Mutating a minibinder against the ribonuclease P protein

The target was the protein component of ribonuclease P from an unclassified Ignavibacteria organism: MKRYGLSPKERIKSKKNIDQIFSSGKILISEDHRIKAVYLIDKEAEESGVKIAAVVSKKNGNAVWRNRVKRLIKTSYRLNKERLVNFCRKKRILILIVFSAFSVTERLNKKIEIKDIMPGIDEILNRIESSA

The starting design was a 91-residue minibinder: DEDEDDDDDEDSELFFQGLRDKFDSLVEKYDNAEESSDSKAALTAEFSRALFIMFHFFPDLAGAFGDDDEEEFRRRFFEFLREFLARLRRQ

Here is the predicted structure of the unmutated complex.
């Protein structure tokens, strides 16, 4: 579990969940403009908790850089997820979140680090919790 | 070897397939709906939201719709988009 980062239950993998994102997702952008997210709060789901994905467009950087950003996003989530996950389990709701890079690019941030990514992730998690 | 990196490629493929399935479904429902029904208006709104999310979060997937091996989906998608834009032009 920890070696892999996120369990399968914590990842957006199903056709149903992907369809929900495209049908009803809402968009947030972090105040530092580095991270954006599309999310959905499902208060009628039979399962509870949080599922995520990370996507980074080819326009933001090359494959190596994009994979690093995806890993930094997932690590940042893992280190900050507990409050939101516990909230969702207590309320019996499911939250889906897709994170992406917004205004960070390889050109402007060749050596992207977790300090560049984690504040935006944490902010978005807190804002989503407040919306639920 | 670490297993974490394999998930990034699988996520992109899953979202690509999900987007294809959603647009295929919307095109079929739109083609089968009565011309003046509220169903076509609802399908247009759902299509617009999916495009908005795709354009802003999954722009690389929009490029995949132009590939030759996706020609049938691409043809259906552009036909539906053409009808959608024509409807918007009349409003």
């Amino acid at each position: 579990m920890k070696r892999y980062g996120l369990s399968p239950k914590e990842r957006i993998k199903s056709k149903k969940n992907i369809d929900q994102i495209f049908s009803s997702g809402k968009i947030l952008i972090s105040e530092d403009h580095r991270i954006k997210a599309v999310y959905l709060i499902d208060k009628e789901a039979e399962e509870s908790g949080v599922k995520i994905a990370a996507v980074v467009s080819k326009k933001n950087g090359n494959a190596v850089w994009r994979n690093r950003v995806k890993r930094l996003i997932k690590t940042s989530y893992r280190l900050n997820k507990e409050r939101l996950v516990n909230f969702c389990r207590k309320k019996r709701i499911l939250i889906l979140i897709v994170f992406s890079a917004f205004s960070v690019t390889e050109r402007l941030n060749k050596k992207i680090e977790i300090k560049d990514i984690m504040p935006g992730i944490d902010e978005i998690l807190n804002r989503i919790e407040s919306s639920a | 070897d670490e297993d974490e990196d394999d998930d990034d490629d699988e996520d992109s493929e899953l979202f690509f397939q999900g987007l294809r399935d959603k647009f295929d479904s919307l095109v079929e429902k739109y083609d089968n709906a009565e011309e003046s029904s509220d169903s076509k208006a609802a399908l247009t709104a759902e299509f617009s939201r999916a495009l908005f999310i795709m354009f802003h979060f999954f722009p690389d997937l929009a490029g995949a719709f132009g590939d030759d091996d996706e020609e049938e989906f691409r043809r259906r998608f552009f036909e539906f988009l053409r009808e959608f834009l024509a409807r918007l032009r009349r409003q």

The site combined a hydrophobic patch, including the target's Ile18, Phe22, Val55 and Val98, with basic residues such as Lys13, Lys15 and Lys70. The binder laid its first two helices against the patch and its acidic N-terminal stretch beside the positive charges. All structures and outcomes here were computed, not measured, with each mutation's effect inferred from the predicted interface. Every variant was built on and compared with the best design so far, called the working design.

The first variant was Leu19→Val, in the binder's first helix, where leucine rested against the target's Phe22. The modelled interaction got weaker. Valine still reached Phe22, but it is shorter and less suited to a helix, so it may have fitted less snugly.

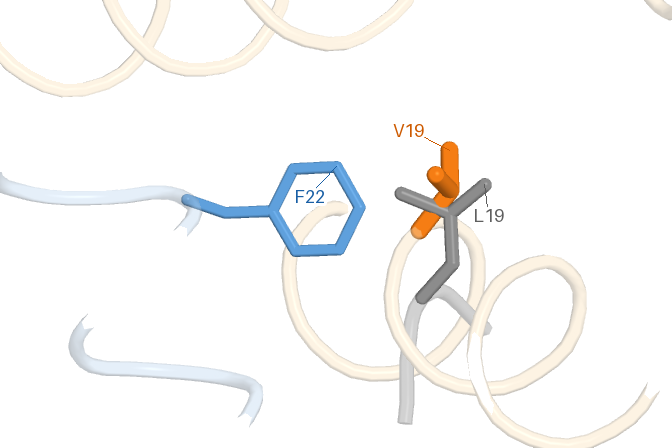
Leu19→Val beside the target's Phe22, with the old side chain gray, the new one orange and target residues blue. These views use one predicted model apiece and draw its polar contacts as dashes; a bond that most other predictions lack is treated as absent in the text.

Glu2→His/Glu4→Ala/Glu10→Arg removed three acids near the binder's N-terminus. Glu2 had no stable contact, Glu4 grazed the target's Arg3, and Glu10 formed a salt bridge with its Lys13. The prediction hardly moved. None of the replacements held a contact, suggesting that this bridge was dispensable.

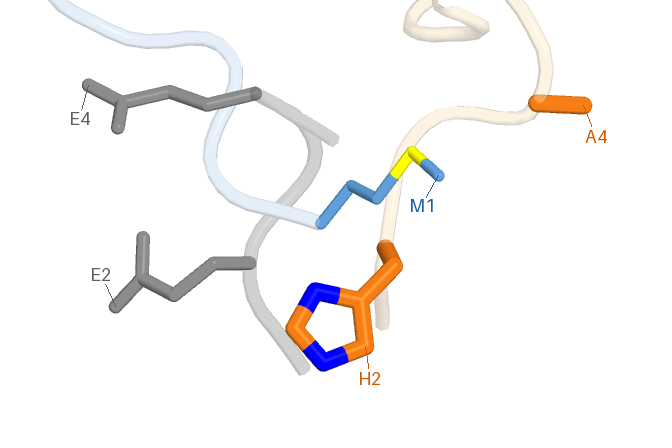
Glu2→His and Glu4→Ala near the target's Met1, with the old binder laid onto the new pose.

Asp1→Asn neutralized the binder's first side chain, which had no lasting contact with the target. The modelled interaction was essentially unchanged, and asparagine found no partner either.

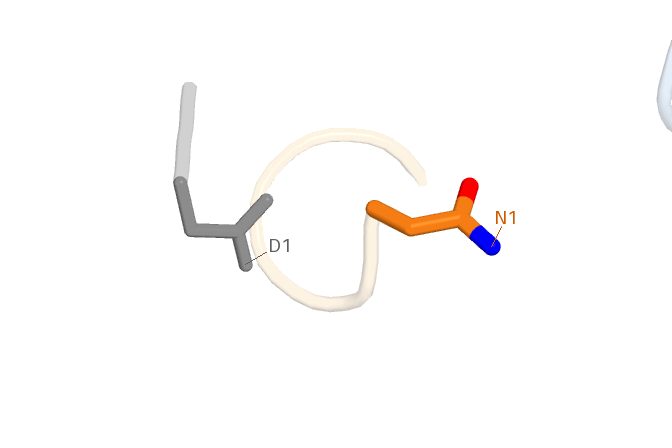
Asp1→Asn, with the old binder laid onto the new pose and no target residue close enough to draw.

Leu14→Gln altered a first-helix residue that lay against the target's Lys13. The result was a predicted loss, and the complex could no longer be placed with confidence. Lysine has a long hydrocarbon stem, which leucine probably covered better than a polar amide could.

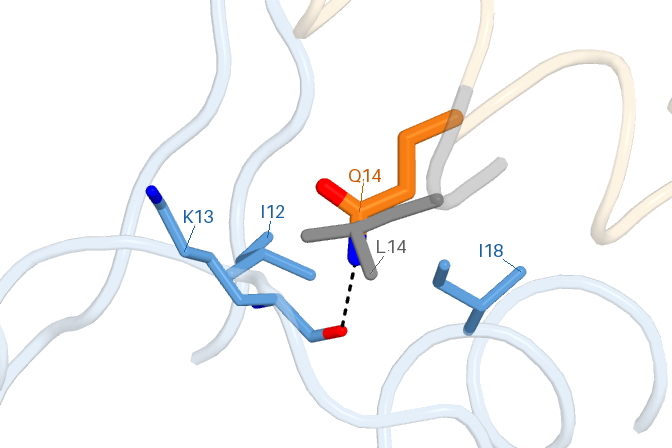
Leu14→Gln with the target's Ile12, Lys13 and Ile18.

Next came Glu4→Ser/Asp11→Lys/Phe58→Met. Glu4 brushed the target's Arg3, Asp11 paired with its Lys13, and Phe58, in the second helix, leaned on its Phe22 and Val55. The modelled interaction weakened, leaving no reliable pose. A lysine at position 11 could have been repelled by nearby target lysines, though the three effects could not be separated.

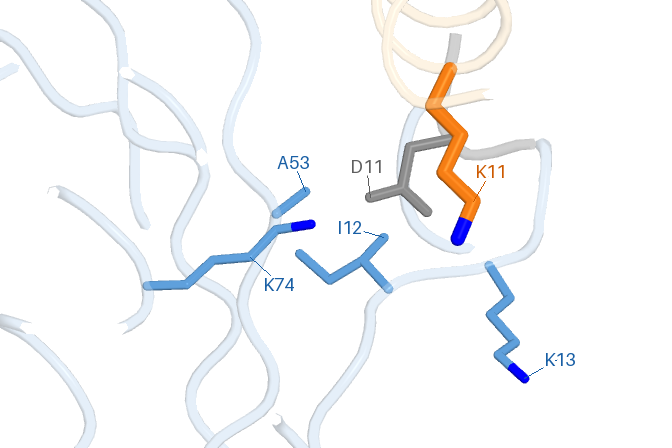
Asp11→Lys with the target's Ile12, Lys13, Ala53 and Lys74.

Asp9→Asn changed a residue at the start of the first helix that had no regular partner. This brought a predicted gain, and the variant became the working design. Asn9 hydrogen-bonded to the target's Lys70, and the binder's Phe15 picked up the target's Ile21, while the second helix lost contacts with target Ser23 and Ser24. A small shift in seating may have mattered as much as the new bond.

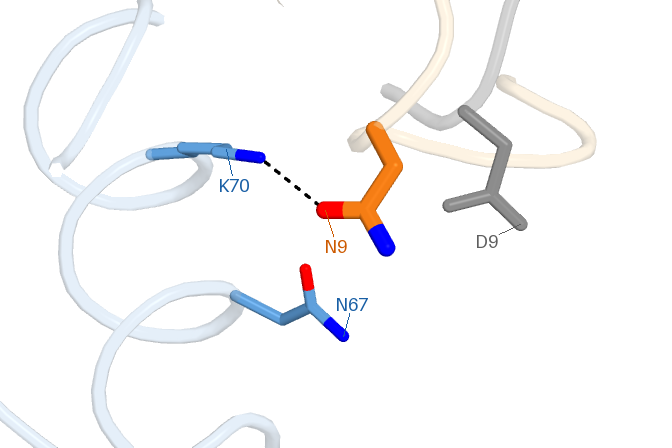
Asp9→Asn with the target's Asn67 and Lys70.

Asp11→Met replaced a residue that now bridged to the target's Lys13 and Lys74, sat against Ala53 and hydrogen-bonded to the backbone of Ala54. The predicted loss was large. Methionine only skimmed the target's Ile12, Ile18, Ala53 and Val55. The spot apparently called for a short carboxylate that could satisfy charges and backbone together.

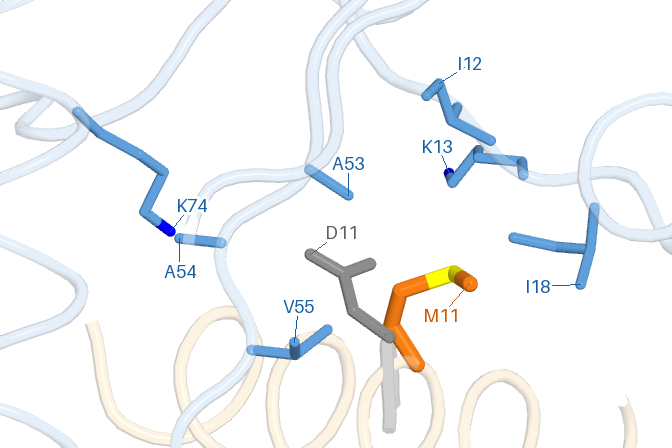
Asp11→Met among the target's Lys13, Ala53, Ala54 and Lys74.

Lys22→Val shortened a first-helix side chain that lay along the target's Asp19 and Phe22, forming a salt bridge with Asp19 and a hydrogen bond with Ser23. The modelled interaction became much weaker. Valine kept the packing but made neither polar bond, which pointed to lysine's charged tip as the valuable part.

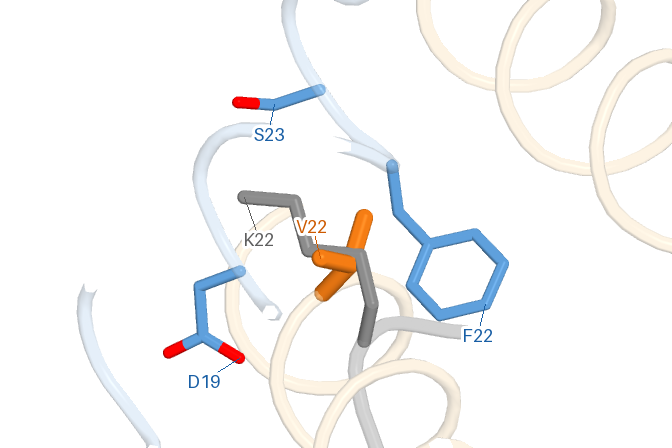
Lys22→Val with the target's Asp19, Phe22 and Ser23.

Leu14→Tyr/His56→Asp/Ala62→Asn spanned three parts of the binder. Leu14 met the target's Lys13, His56 in the second helix touched Ile27 and bonded through its backbone to Lys36, and Ala62 in the following loop grazed Ser57 and Lys58. Together they produced a large predicted loss. Tyr14 and Asp56 kept their packing partners, but Asp56 lacked the backbone bond and Asn62 held no contact. The binder's Asp11 also lost the target's Lys13, and its Glu46 came near the like-charged target Asp19. No single mutation could be blamed.

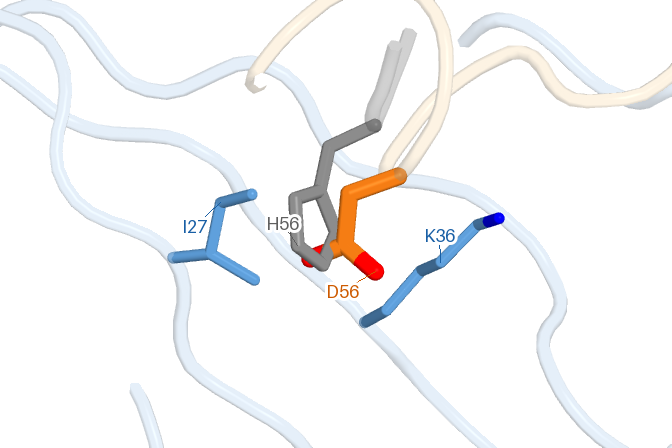
His56→Asp with the target's Ile27 and Lys36.

Arg49→Lys swapped a second-helix residue that hydrogen-bonded to the backbone of the target's Ser23. Predicted binding stayed about level. Lysine made no consistent contact, so that bond probably contributed little.

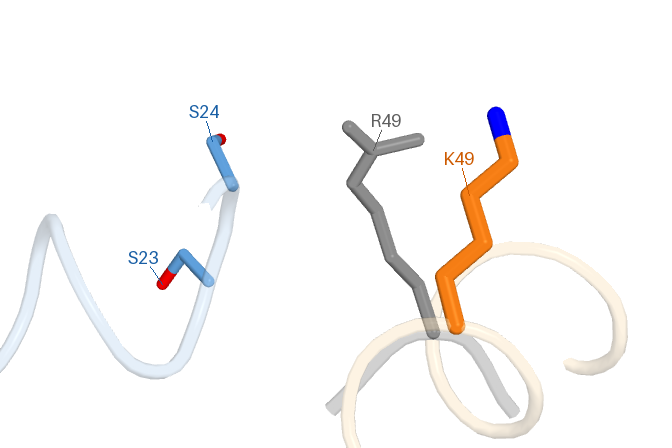
Arg49→Lys with the target's Ser23 and Ser24.

Gly63→Gln added a side chain in the loop after the second helix, where glycine just reached the target's Lys58. A predicted loss followed. Glutamine touched Lys58 just as lightly, so the contacts offered no explanation, though the loop may have needed glycine's flexibility.

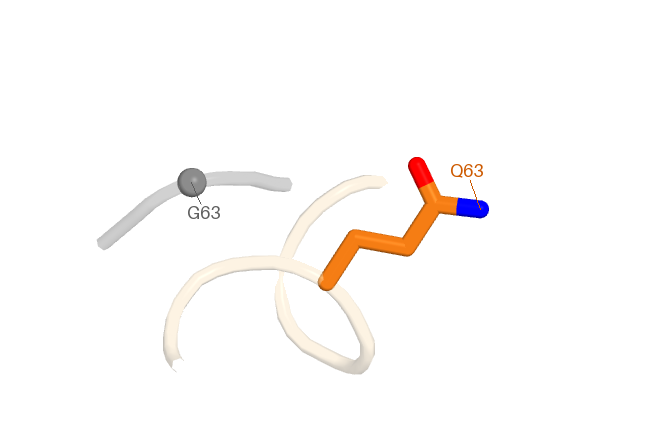
Gly63→Gln, with the old binder laid onto the new pose and no target residue close enough to draw.

Ser12→Ala/Phe15→Leu/Ala50→Val involved both helices. Ser12 lightly touched the target's Val55, Val56 and Lys70, Phe15 sat among its Ile12, Ile18, Ile21, Ala53 and Val98, and Ala50 grazed its Phe22. The modelled interaction grew stronger, and all three mutations entered the working design. Ala12 settled on Val55, Leu15 kept Ile18 and Val98, and Val50 only brushed Phe22 and Ser23. The binder's Asp11 lost its bridge to target Lys13. Compact nonpolar side chains may have seated the first helix better, but the credit belonged to the set.

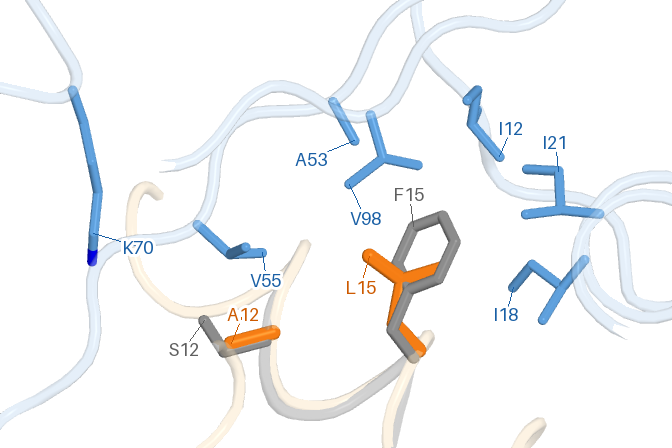
Ser12→Ala and Phe15→Leu with target residues including Ile18, Val55 and Val98.

Leu14→Glu put an acid where leucine covered the target's Lys13. Despite the opposite charges, the modelled interaction weakened. Glutamate formed no salt bridge and made only glancing contact with target Ile12, Lys13 and Ile18. As with glutamine, lost nonpolar packing was the likely cause.

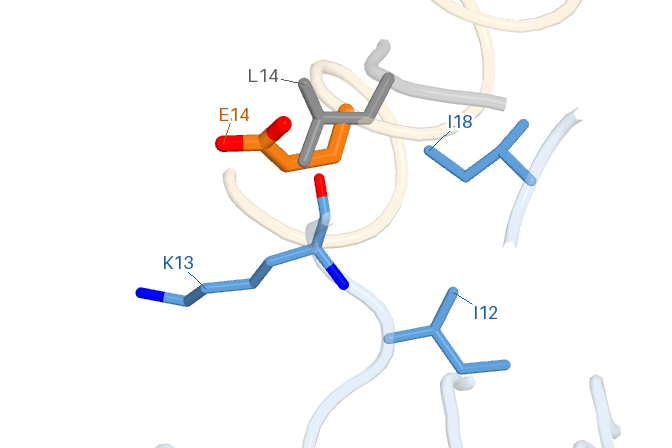
Leu14→Glu with the target's Ile12, Lys13 and Ile18.

In Leu19→Ile/Ile53→Val/Ala62→His, the original Leu19 touched the target's Phe22, Ile53 in the second helix touched Phe22 and Gly25, and Ala62 shared a backbone hydrogen bond with Lys58. The combination gave a predicted loss. Ile19 and Val53 still met Phe22, but Val53 fell short of Gly25, and His62 lay against Lys58 without the backbone bond. Any of these could have contributed, as could a β-branched residue at 19, echoing the earlier valine.

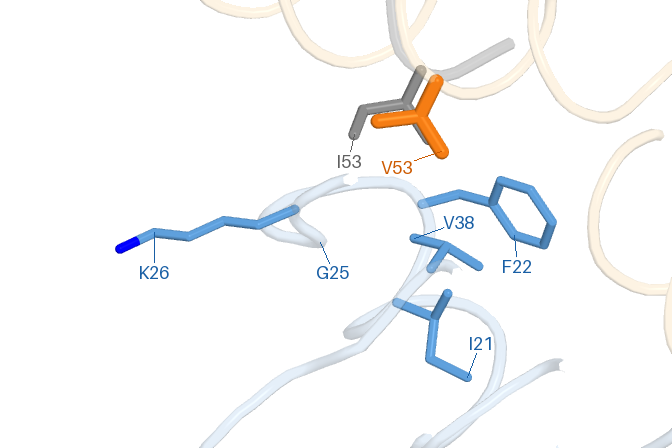
Ile53→Val with target residues including Phe22, Gly25 and Val38.

Leu15→Met changed the binder residue nestled against the target's Ile18 and Val98. There was no appreciable predicted change, and leucine stayed. Methionine kept both contacts and added target Ile12, suggesting that the pocket accepted more than one hydrophobic shape.

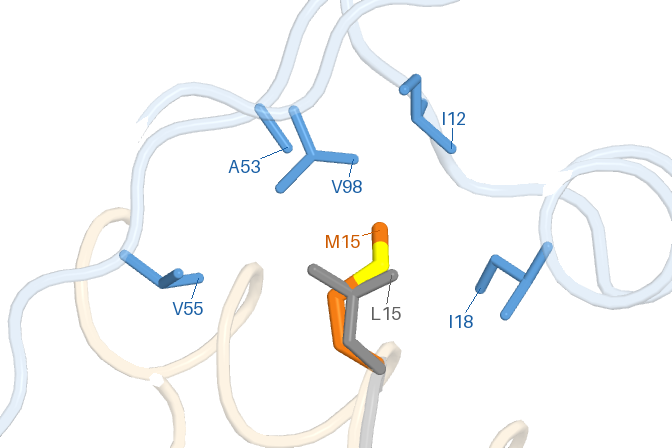
Leu15→Met with target residues including Ile12, Ile18 and Val98.

Leu15→Arg placed a charge at that same contact with the target's Ile18 and Val98. The modelled interaction weakened sharply, and no dependable pose emerged. Burying a positive group among nonpolar side chains, on an already basic target, was probably too costly.

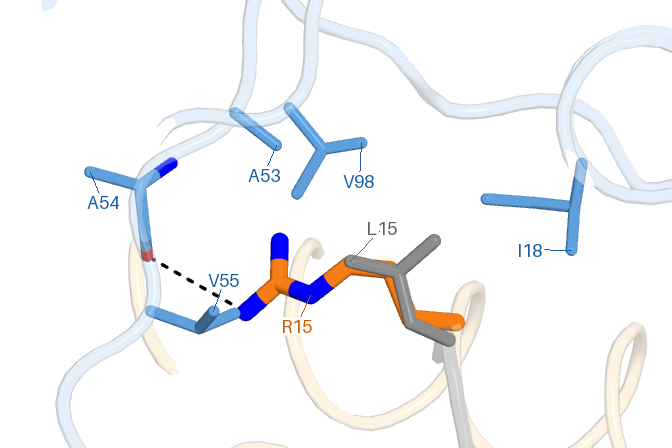
Leu15→Arg with target residues including Ile18, Val55 and Val98.

Phe58→Leu trimmed a second-helix residue that by now had no persistent target contact. It gave a predicted gain and was kept. Leucine made no such contact either, although the binder's Asp8 came to rest on the target's Asn67. The contacts did not explain the gain well, and any benefit was probably indirect.

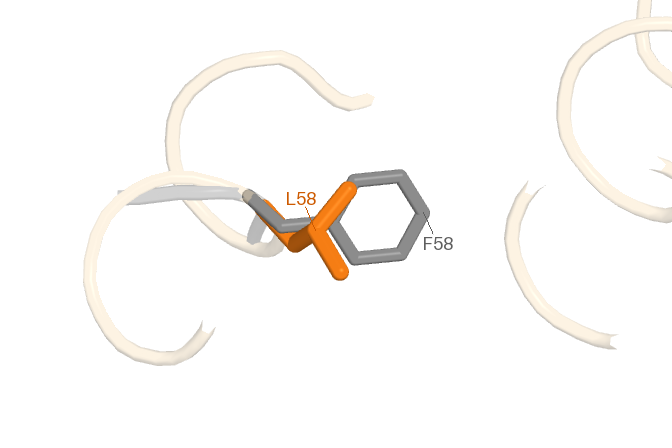
Phe58→Leu, with no target residue close enough to draw.

The best design overall carried Asp9→Asn/Ser12→Ala/Phe15→Leu/Ala50→Val/Phe58→Leu. Its interface was confidently modelled, and its predicted interaction was far stronger than the starting design's.

Its sequence was: DEDEDDDDNEDAELLFQGLRDKFDSLVEKYDNAEESSDSKAALTAEFSRVLFIMFHFLPDLAGAFGDDDEEEFRRRFFEFLREFLARLRRQ

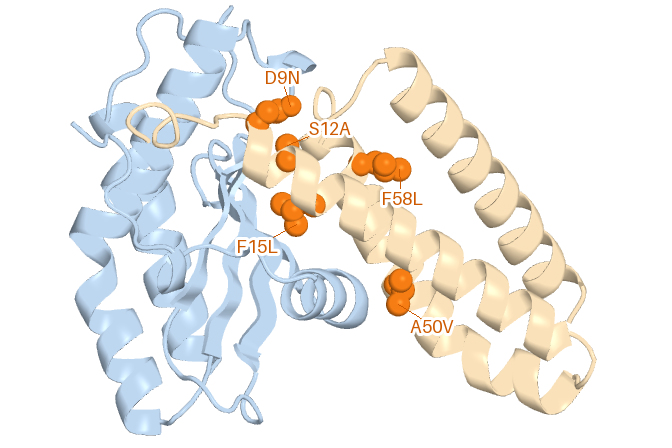
The final complex, with the target pale blue, the binder pale orange and side chains that differ from the start as orange spheres.

Against this target, the predictions favored a hydrophobic center held by well-placed charges. On the binder, that meant leucine or methionine at 15 against the target's Ile18 and Val98, leucine at 14 along its Lys13, and leucine at 19 on its Phe22. In the final model, binder Ala12 covered target Val55, and Ile53 and Phe57 also met Phe22, though none was tested alone. The clearest polar preferences were binder Asp11, facing the target's Lys74 and Ala54 backbone, and binder Lys22, reaching its Asp19 and Ser23.

The predictions also favored Asn9, Leu58 and Gly63 in the binder, although none had a firm target contact in the final model. The outermost acids and Arg49 tolerated the changes tried. The things to avoid were arginine at 15, polar residues at 14, valine at 19, and trading the charges at 11 or 22 for hydrophobic side chains.